Design review of a minibinder against a Salinicoccus ASCH domain protein

The target, an ASC-1 homology (ASCH) domain-containing protein from Salinicoccus: MELTMGLLDTHLNTIKSGIKTIEVRLNDEKRRKIRVGDTIRFIQVPDEAEEIRAVVKGLKVFPTFREMYENVSAEDMGAQGGSVESMVENTYEIYTPEQERKYGTLAITIKYVV

The starting binder, 64 residues long: MSDDEFLPGFDAREEMDVSPEGLARLRRMLDRRIARGASPKLIETLTRLYLQHRRRVEEEMRRQ

Computed backbone of the complex, before any changes:
Amino acid sequence: MELTMGLLDTHLNTIKSGIKTIEVRLNDEKRRKIRVGDTIRFIQVPDEAEEIRAVVKGLKVFPTFREMYENVSAEDMGAQGGSVESMVENTYEIYTPEQERKYGTLAITIKYVV
Amino acid sequence: MSDDEFLPGFDAREEMDVSPEGLARLRRMLDRRIARGASPKLIETLTRLYLQHRRRVEEEMRRQ
């Protein structure tokens, strides 16, 4: 199956080069539909000028972003040199602790394809 | 310097509240990144996102 998701343009090149292999999302209803072997069609945000495709290689649920960041390589997530504390603080600018508690978090292992 | 720029993924069109409140949240995120000295590339990306979302909110308000 194929799912469409937005991707900040700051992550495009790191996914294409294979540096970023783990995508980080809230484990909301849309993400809970993702299965290993699915294709994700990432559409560049905000301009939608480019899209890339990646195959889902793995899925791992964490109750919090902090627990994810303590157990998953920052480099694999595209956070070169980031600390767990800074990554959590930045994440709470996007997602609220209430959303985190309600849905949990999802680490999606991906591999870039054409 | 830029090791503090990490953001998780999100679906901008589906997950952002199309209301003055949602726009204000996005503006605060942008302003906080400017104040922290985030890279020009990230600031440019977030500015374009903000302007796109402002247009959506303005259009929605015209329908009301």

The binder lays its N-terminal loop across the site. Binder Phe6 sits among target Val24, Tyr69, Met77, Ala79 and Met87, while binder Leu7, Pro8 and Phe10 gather around target Ile94. Binder Asp11, Glu14 and Glu15 face a basic patch of target Arg25, Lys30 and Arg31. The binder's first helix lies against target Glu93, and its second reaches target Asp9, Pro46 and Asp47.

All structures and binding effects here, however plausible, are computed rather than measured. Mutations are always in the binder, and each mutant is made from and compared with the baseline, the best design so far.

1. Met29Ala shortens a first-helix residue that rests on target Glu93 and Ile94. The prediction is a probably neutral change, and the baseline stays. Ala29 still meets target Glu93, as binder Arg25 now does, so the long methionine appears dispensable.

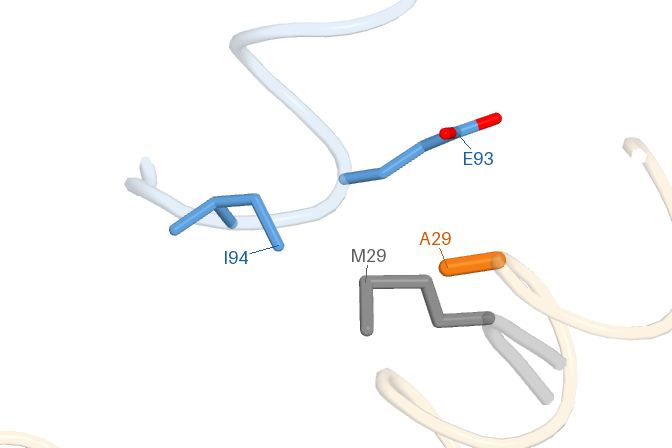
Met29Ala beside target Glu93 and Ile94, with the old side chain gray, the new one orange and target residues blue. The close-ups each come from a single predicted structure, whose polar contacts are dashed; the text counts only contacts that most of the models share.

2. Glu5Phe, Leu7Phe and Gly9Glu alter the loop. Glu5 grazes target Asn90, Leu7 lies against target Leu8, Asn90 and Ile94, and the Gly9 backbone hydrogen-bonds to target Val24 and Tyr95. The predicted verdict is destabilizing for binding, and the mutant is dropped. Glu9 gains contacts around target Leu8 and His11 but loses the Val24 bond, and position 7 loses its backbone bond to target His11. The larger side chains may displace the loop.

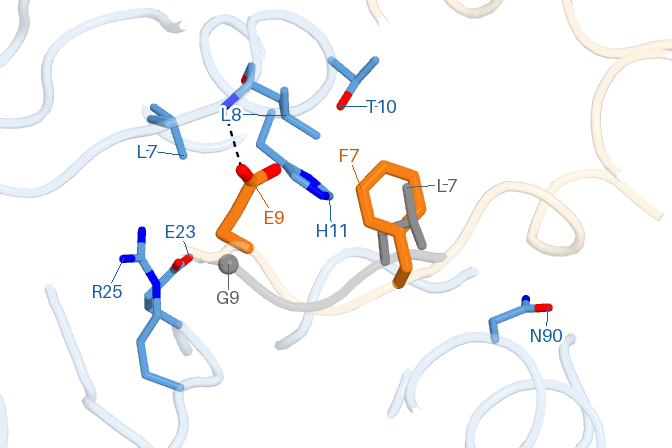
Gly9Glu and Leu7Phe near target Leu8, His11, Glu23 and Asn90.

3. Leu7Met, Pro8Ala and Met29Leu replace residues that all touch target Ile94, with Pro8 also meeting target Val24, Thr91 and Tyr95. Carrying them, the binder is expected to attach far less firmly, so the baseline stands. No reliable bound structure emerges. Losing proline's rigidity is a plausible cause, though it is not isolated.

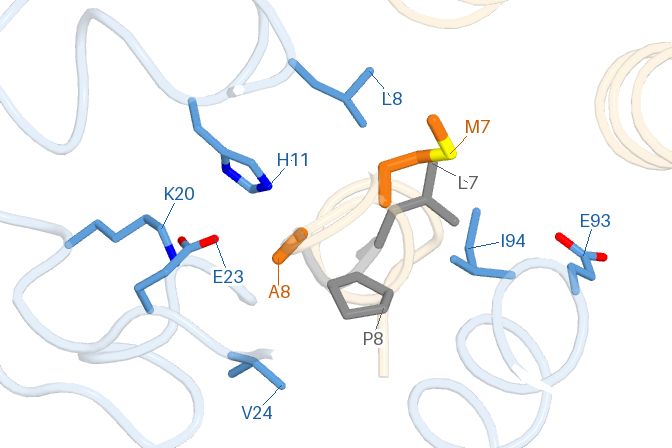
Pro8Ala and Leu7Met, laid onto the baseline pose, near target Leu8, Val24 and Ile94.

4. Phe6Ile, Asp11Asn and Leu49Glu span the interface. Phe6 fills the pocket by target Tyr69, Asp11 forms salt bridges with the basic patch, and Leu49 rests on target Pro46. With these mutations, the design is predicted to rank far below the baseline as a binder and is discarded. Its placement is uncertain, and the lost ring, the lost charge or the new acid beside a nonpolar residue could each contribute.

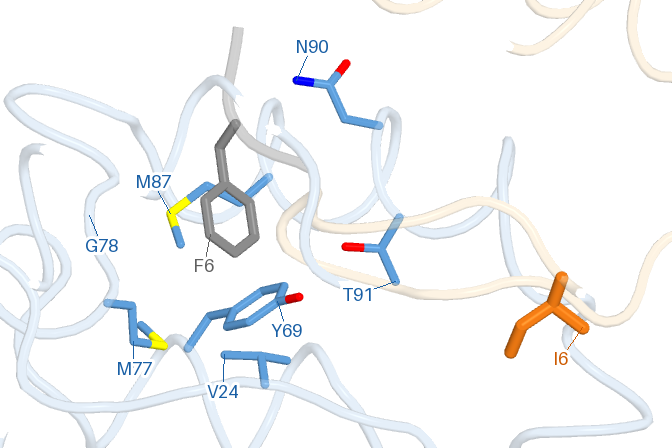
Phe6Ile, laid onto the baseline pose, among target Val24, Tyr69, Met77 and Met87.

5. Pro8Glu, Arg32Gln and Leu42Met come together. Pro8 nestles against target Ile94 and Tyr95, Arg32 leans on target Glu93, and Leu42 skims target Thr10. Computed binding after these mutations is far weaker, and none is kept. The complex cannot be modelled with confidence. A carboxylate probably suits proline's largely nonpolar niche poorly, although the other mutations may matter.

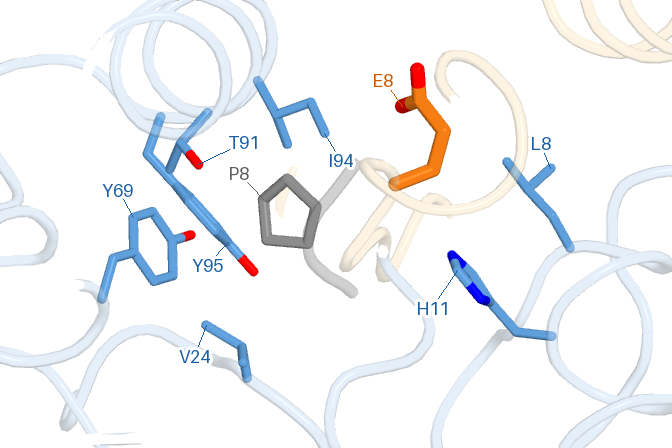
Pro8Glu among target Val24, Thr91, Ile94 and Tyr95.

6. Arg36Ala removes a first-helix side chain that hydrogen-bonds to target Asn90. Following it, predicted binding is essentially unaltered, and the baseline keeps arginine. Ala36 has no lasting target contact, suggesting that this bond adds little.

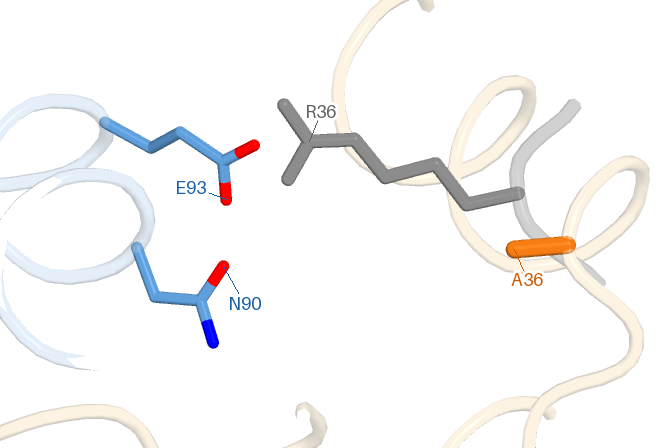
Arg36Ala near target Asn90 and Glu93.

7. Ala12Glu, Met29Ala and Leu49Val affect the loop and both helices. Ala12 touches target Val45, Met29 target Glu93 and Ile94, and Leu49 target Pro46. By prediction this is probably a better binder, and it becomes the baseline. Glu12 only brushes target Val45 and Pro46, Ala29 keeps target Glu93, and Val49 keeps target Pro46. Target Arg25 switches its salt bridge from binder Asp11 to Glu15. Met29Ala alone is neutral, so the gain presumably involves another mutation or the combination.

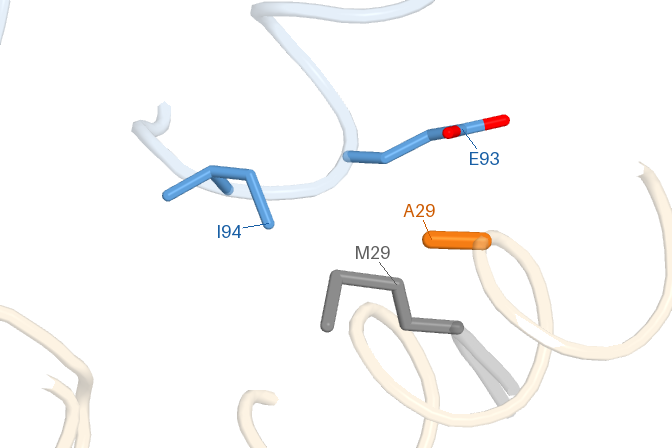
Met29Ala next to target Glu93 and Ile94.

8. Met1Gln changes the binder's first residue, which scarcely reaches target Gln80. The computed verdict is neutral for binding, and methionine stays. Gln1 makes no persistent contact, as expected of a loose chain end.

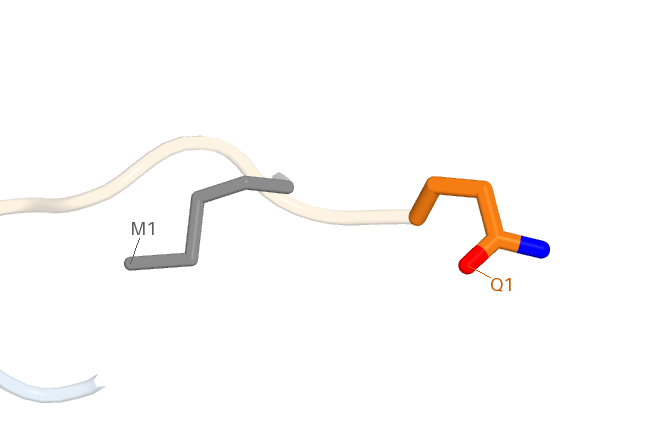
Met1Gln, with the old binder laid onto the new pose and no target residue near enough to draw.

9. Glu15Ile, Arg33Lys and Arg48Gln replace charged residues. Glu15 pairs with target Arg25 and Arg31, Arg33 with target Glu93, and Arg48 with target Asp47. Carrying these mutations, the binder is predicted to hold far less firmly, and they are set aside. No dependable pose results. Removing the charges at positions 15 and 48 seems a likelier cause than the conservative lysine.

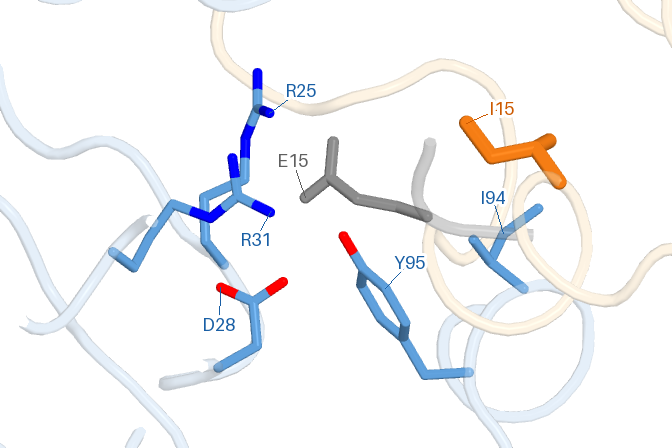
Glu15Ile, laid onto the baseline pose, near target Arg25, Asp28, Arg31 and Tyr95.

10. Glu15Asp shortens the acid that bridges target Arg25 and Arg31, hydrogen-bonds to target Tyr95 and lies near the like charge of target Asp28. With it, the design is predicted to rank above the baseline as a binder, and takes its place. Asp15 keeps the Arg31 bridge, rests against Tyr95 and remains near Asp28. A shorter acid may fit the loop better, but the contacts alone do not explain the gain.

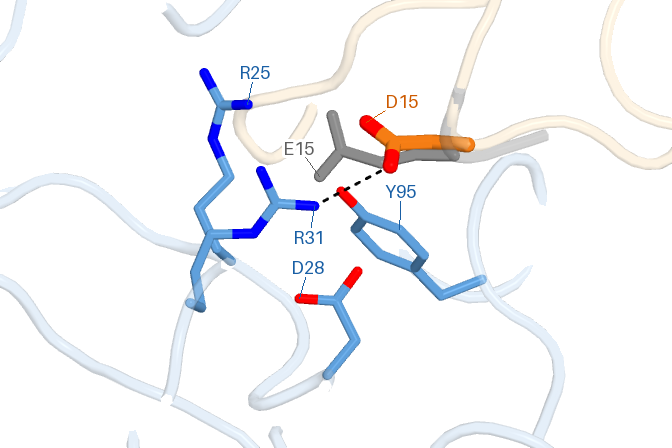
Glu15Asp among target Arg25, Asp28, Arg31 and Tyr95.

11. Met1Gln, Thr45Ser and Val49Leu alter the free terminus and the second helix, where Thr45 hydrogen-bonds to target Asp9 and Val49 touches target Pro46. Modelled binding after these mutations is much weaker, so the baseline holds. Ser45 loses the Asp9 bond, while Leu49 still meets Pro46. The restored leucine may shift the helix, but the contacts hardly account for so large a drop.

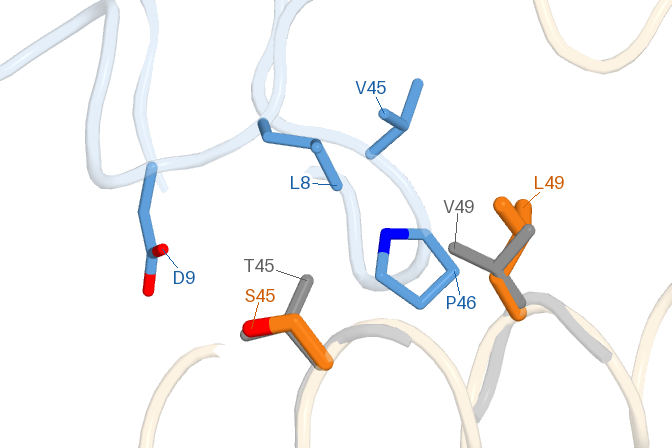
Thr45Ser and Val49Leu beside target Leu8, Asp9, Val45 and Pro46.

12. Leu7Gln, Arg32Thr and Arg33Lys face the same target helix. Leu7 lies on target Asn90 and Ile94, Arg32 pairs with target Glu89 and Glu93, and Arg33 with target Glu93. Following these mutations, predicted binding is reduced, and they are not kept. Gln7 retains only its backbone bond to target His11, and Thr32 forms no salt bridge, though Lys33 keeps its own. Lost packing and lost charge pairing are both plausible causes.

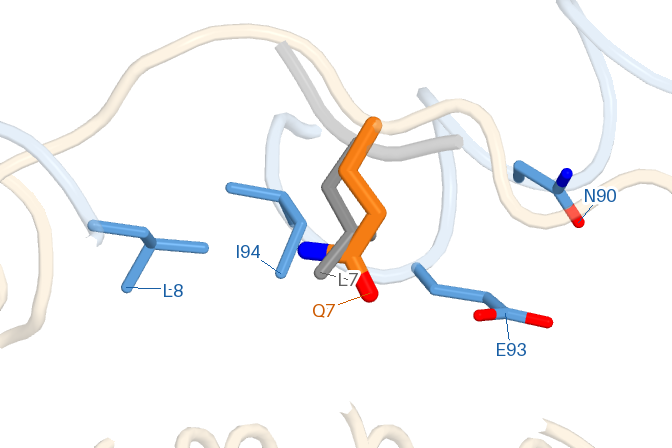
Leu7Gln near target Leu8, Asn90, Glu93 and Ile94.

13. Phe6Ser, Ala29Tyr and Arg32Ser replace the ring in the target's Tyr69 pocket and two helix residues that touch target Glu93. The prediction is probably a far worse binder, and the baseline is unchanged. The binder finds no trustworthy position. An emptied pocket is a likely reason, though tyrosine's bulk and the missing arginine could add to it.

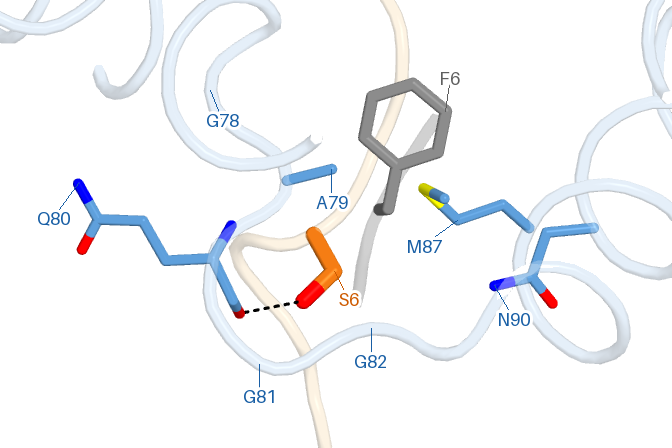
Phe6Ser near target Ala79, Gln80, Met87 and Asn90.

14. Met1Ile, Asp4Ser and Leu26Phe lie at the margins. Met1 has no stable contact, Asp4 grazes target Ser86 and Asn90, and Leu26 grazes target Glu93 and Ile94. The predicted verdict is strongly destabilizing for binding, and the mutant is dropped. Ser4 gains backbone bonds to target Ser86 and Asn90, and Phe26 reaches target Ile94, but binder Arg32 loses its bridge to target Glu89 and binder Thr45 its bond to target Asp9. The new contacts may come at the cost of helix alignment.

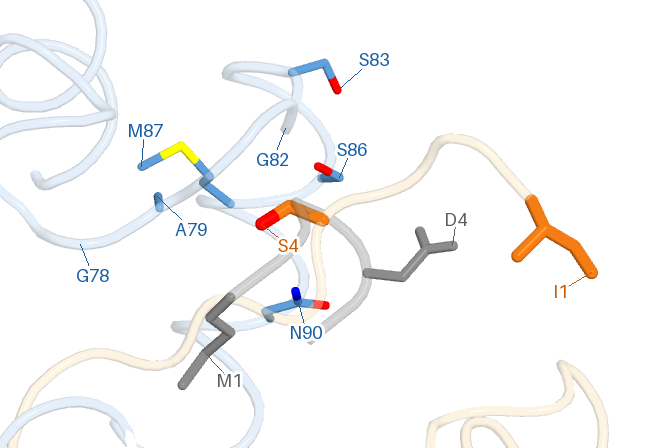
Asp4Ser and Met1Ile near target Gly82, Ser86 and Asn90.

15. Leu7Ile, Gly22Ser and Thr45Ser are small changes. Leu7 touches target Asn90 and Ile94, Gly22 has no regular partner, and Thr45 bonds to target Asp9. Carrying them, the binder is expected to attach more firmly, and it becomes the baseline. Ile7 keeps target Ile94 and the backbone bond to target His11, Ser22 stays free, and Ser45 holds the Asp9 bond. Binder Arg25 gains a bond to the backbone of target Ile94. Branched isoleucine may steady the loop, but no mutation can be credited alone.

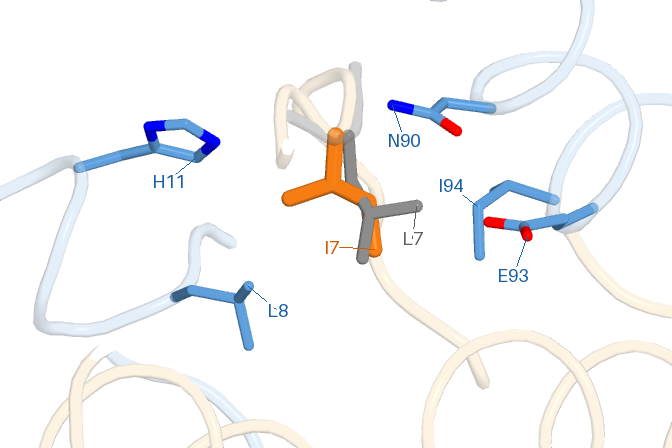
Leu7Ile among target Leu8, His11, Asn90 and Ile94.

16. Phe10Leu, Arg25Asp and Leu42Ala are combined. Phe10 spans target Leu8 and Ile94, binder Arg25 engages target Glu93 and Ile94, and Leu42 brushes target Leu8 and Thr10. With them, predicted binding ranks far below the baseline, which stays. Leu10 reaches only target Ile94, while Asp25 and Ala42 have no lasting contact. Reduced nonpolar cover and an acid near target Glu93 may both hurt.

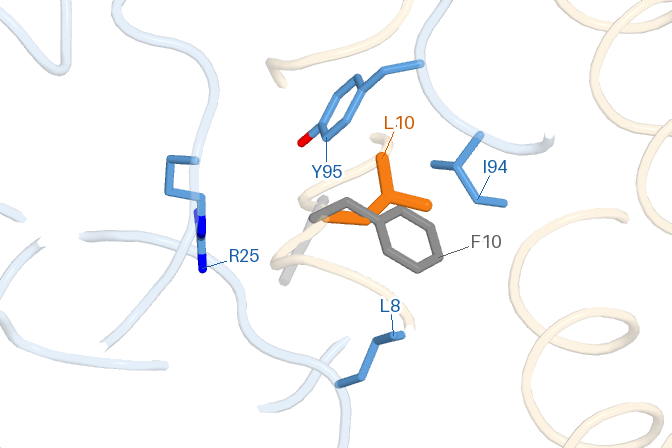
Phe10Leu near target Leu8, Arg25, Ile94 and Tyr95.

17. Phe6Tyr adds a hydroxyl to the ring lying against target Tyr69, Ala79 and Met87. Predicted binding after it is about the same, and phenylalanine stays. Tyr6 preserves that packing and adds a hydrogen bond to target Tyr69, which may merely repay the cost of taking the hydroxyl out of water.

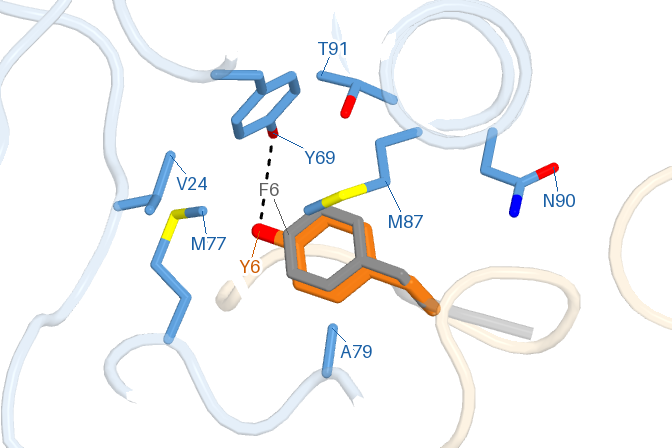
Phe6Tyr among target Tyr69, Ala79, Met87 and Asn90.

18. Asp15Trp replaces the acid that pairs with target Arg31 and hydrogen-bonds to target Tyr95. Following it, computed binding is greatly reduced, and aspartate stays. Trp15 gives up those interactions and touches only target Ile94. Hydrophobic bulk apparently cannot replace charge here, consistent with the mutant containing Glu15Ile.

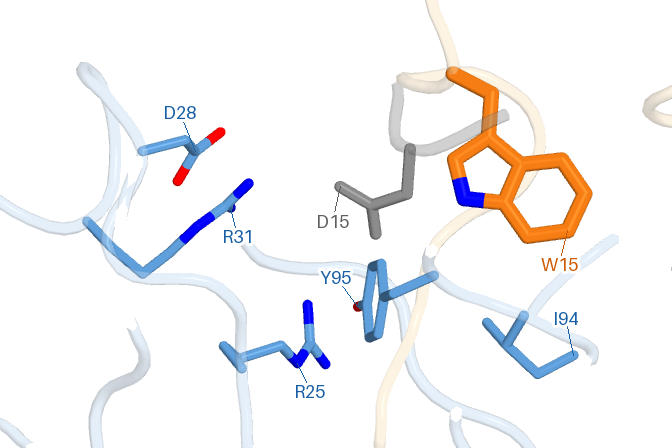
Asp15Trp near target Arg25, Arg31, Ile94 and Tyr95.

19. Phe6Gln, Glu12Leu and Ser45Tyr change the ring in the target's Tyr69 pocket, an acid skimming target Val45 and Pro46, and the hydroxyl bonded to target Asp9. As modelled, this is probably a much worse binder, and it is not kept. Its pose is unresolved. A polar side chain in the pocket or crowding at position 45 could be responsible.

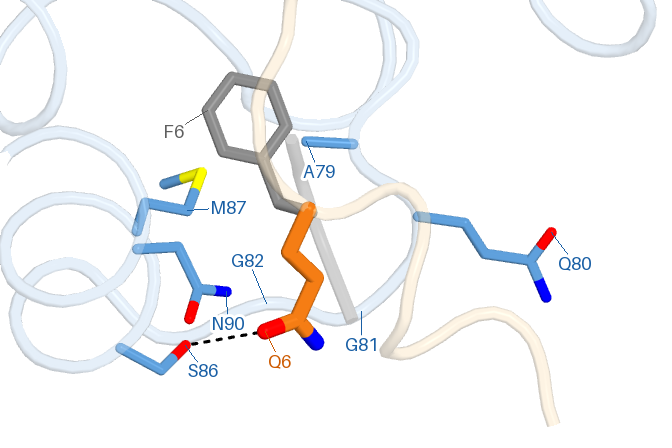
Phe6Gln near target Ala79, Ser86, Met87 and Asn90.

The best design is mutant 15, which carries Leu7Ile, Ala12Glu, Glu15Asp, Gly22Ser, Met29Ala, Thr45Ser and Leu49Val. It is predicted to bind far better than the start, with a confidently modelled interface.

Its sequence: MSDDEFIPGFDEREDMDVSPESLARLRRALDRRIARGASPKLIESLTRVYLQHRRRVEEEMRRQ

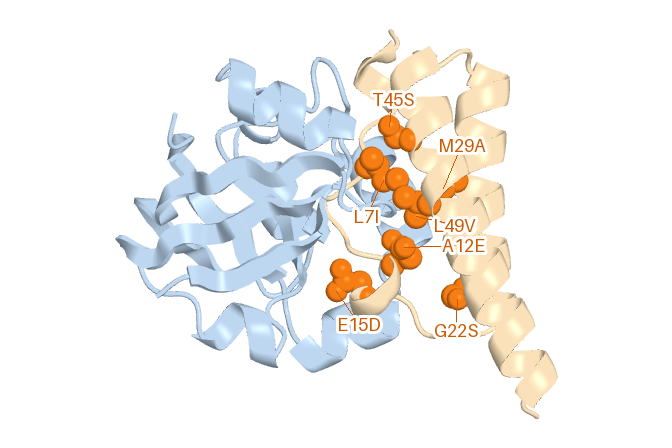
The final complex, with the target pale blue, the binder pale orange and side chains that differ from the start as orange spheres.

The predictions favor a binder whose loop carries the interface: phenylalanine or tyrosine at position 6 for the target's Tyr69 pocket, then isoleucine or leucine at 7, Pro8, Gly9 and Phe10 running past target Ile94. They also favor acids facing the target's basic patch, especially aspartate at position 15, the only improvement traced to a single mutation.

On the helices, the favored design presents arginines at 25, 32 and 33 to target Glu93, a small hydroxyl at 45 to target Asp9, Arg48 to target Asp47, and valine at 49 to target Pro46. The binder's Met1, Met29 and Arg36 appear replaceable. The predictions disfavor a hydrophobic residue at 15, a nonaromatic one at 6, replacement of Pro8 or Gly9, and an acid at 25. Apart from the warning at position 15, these cautions rest on combined mutations and remain inferences.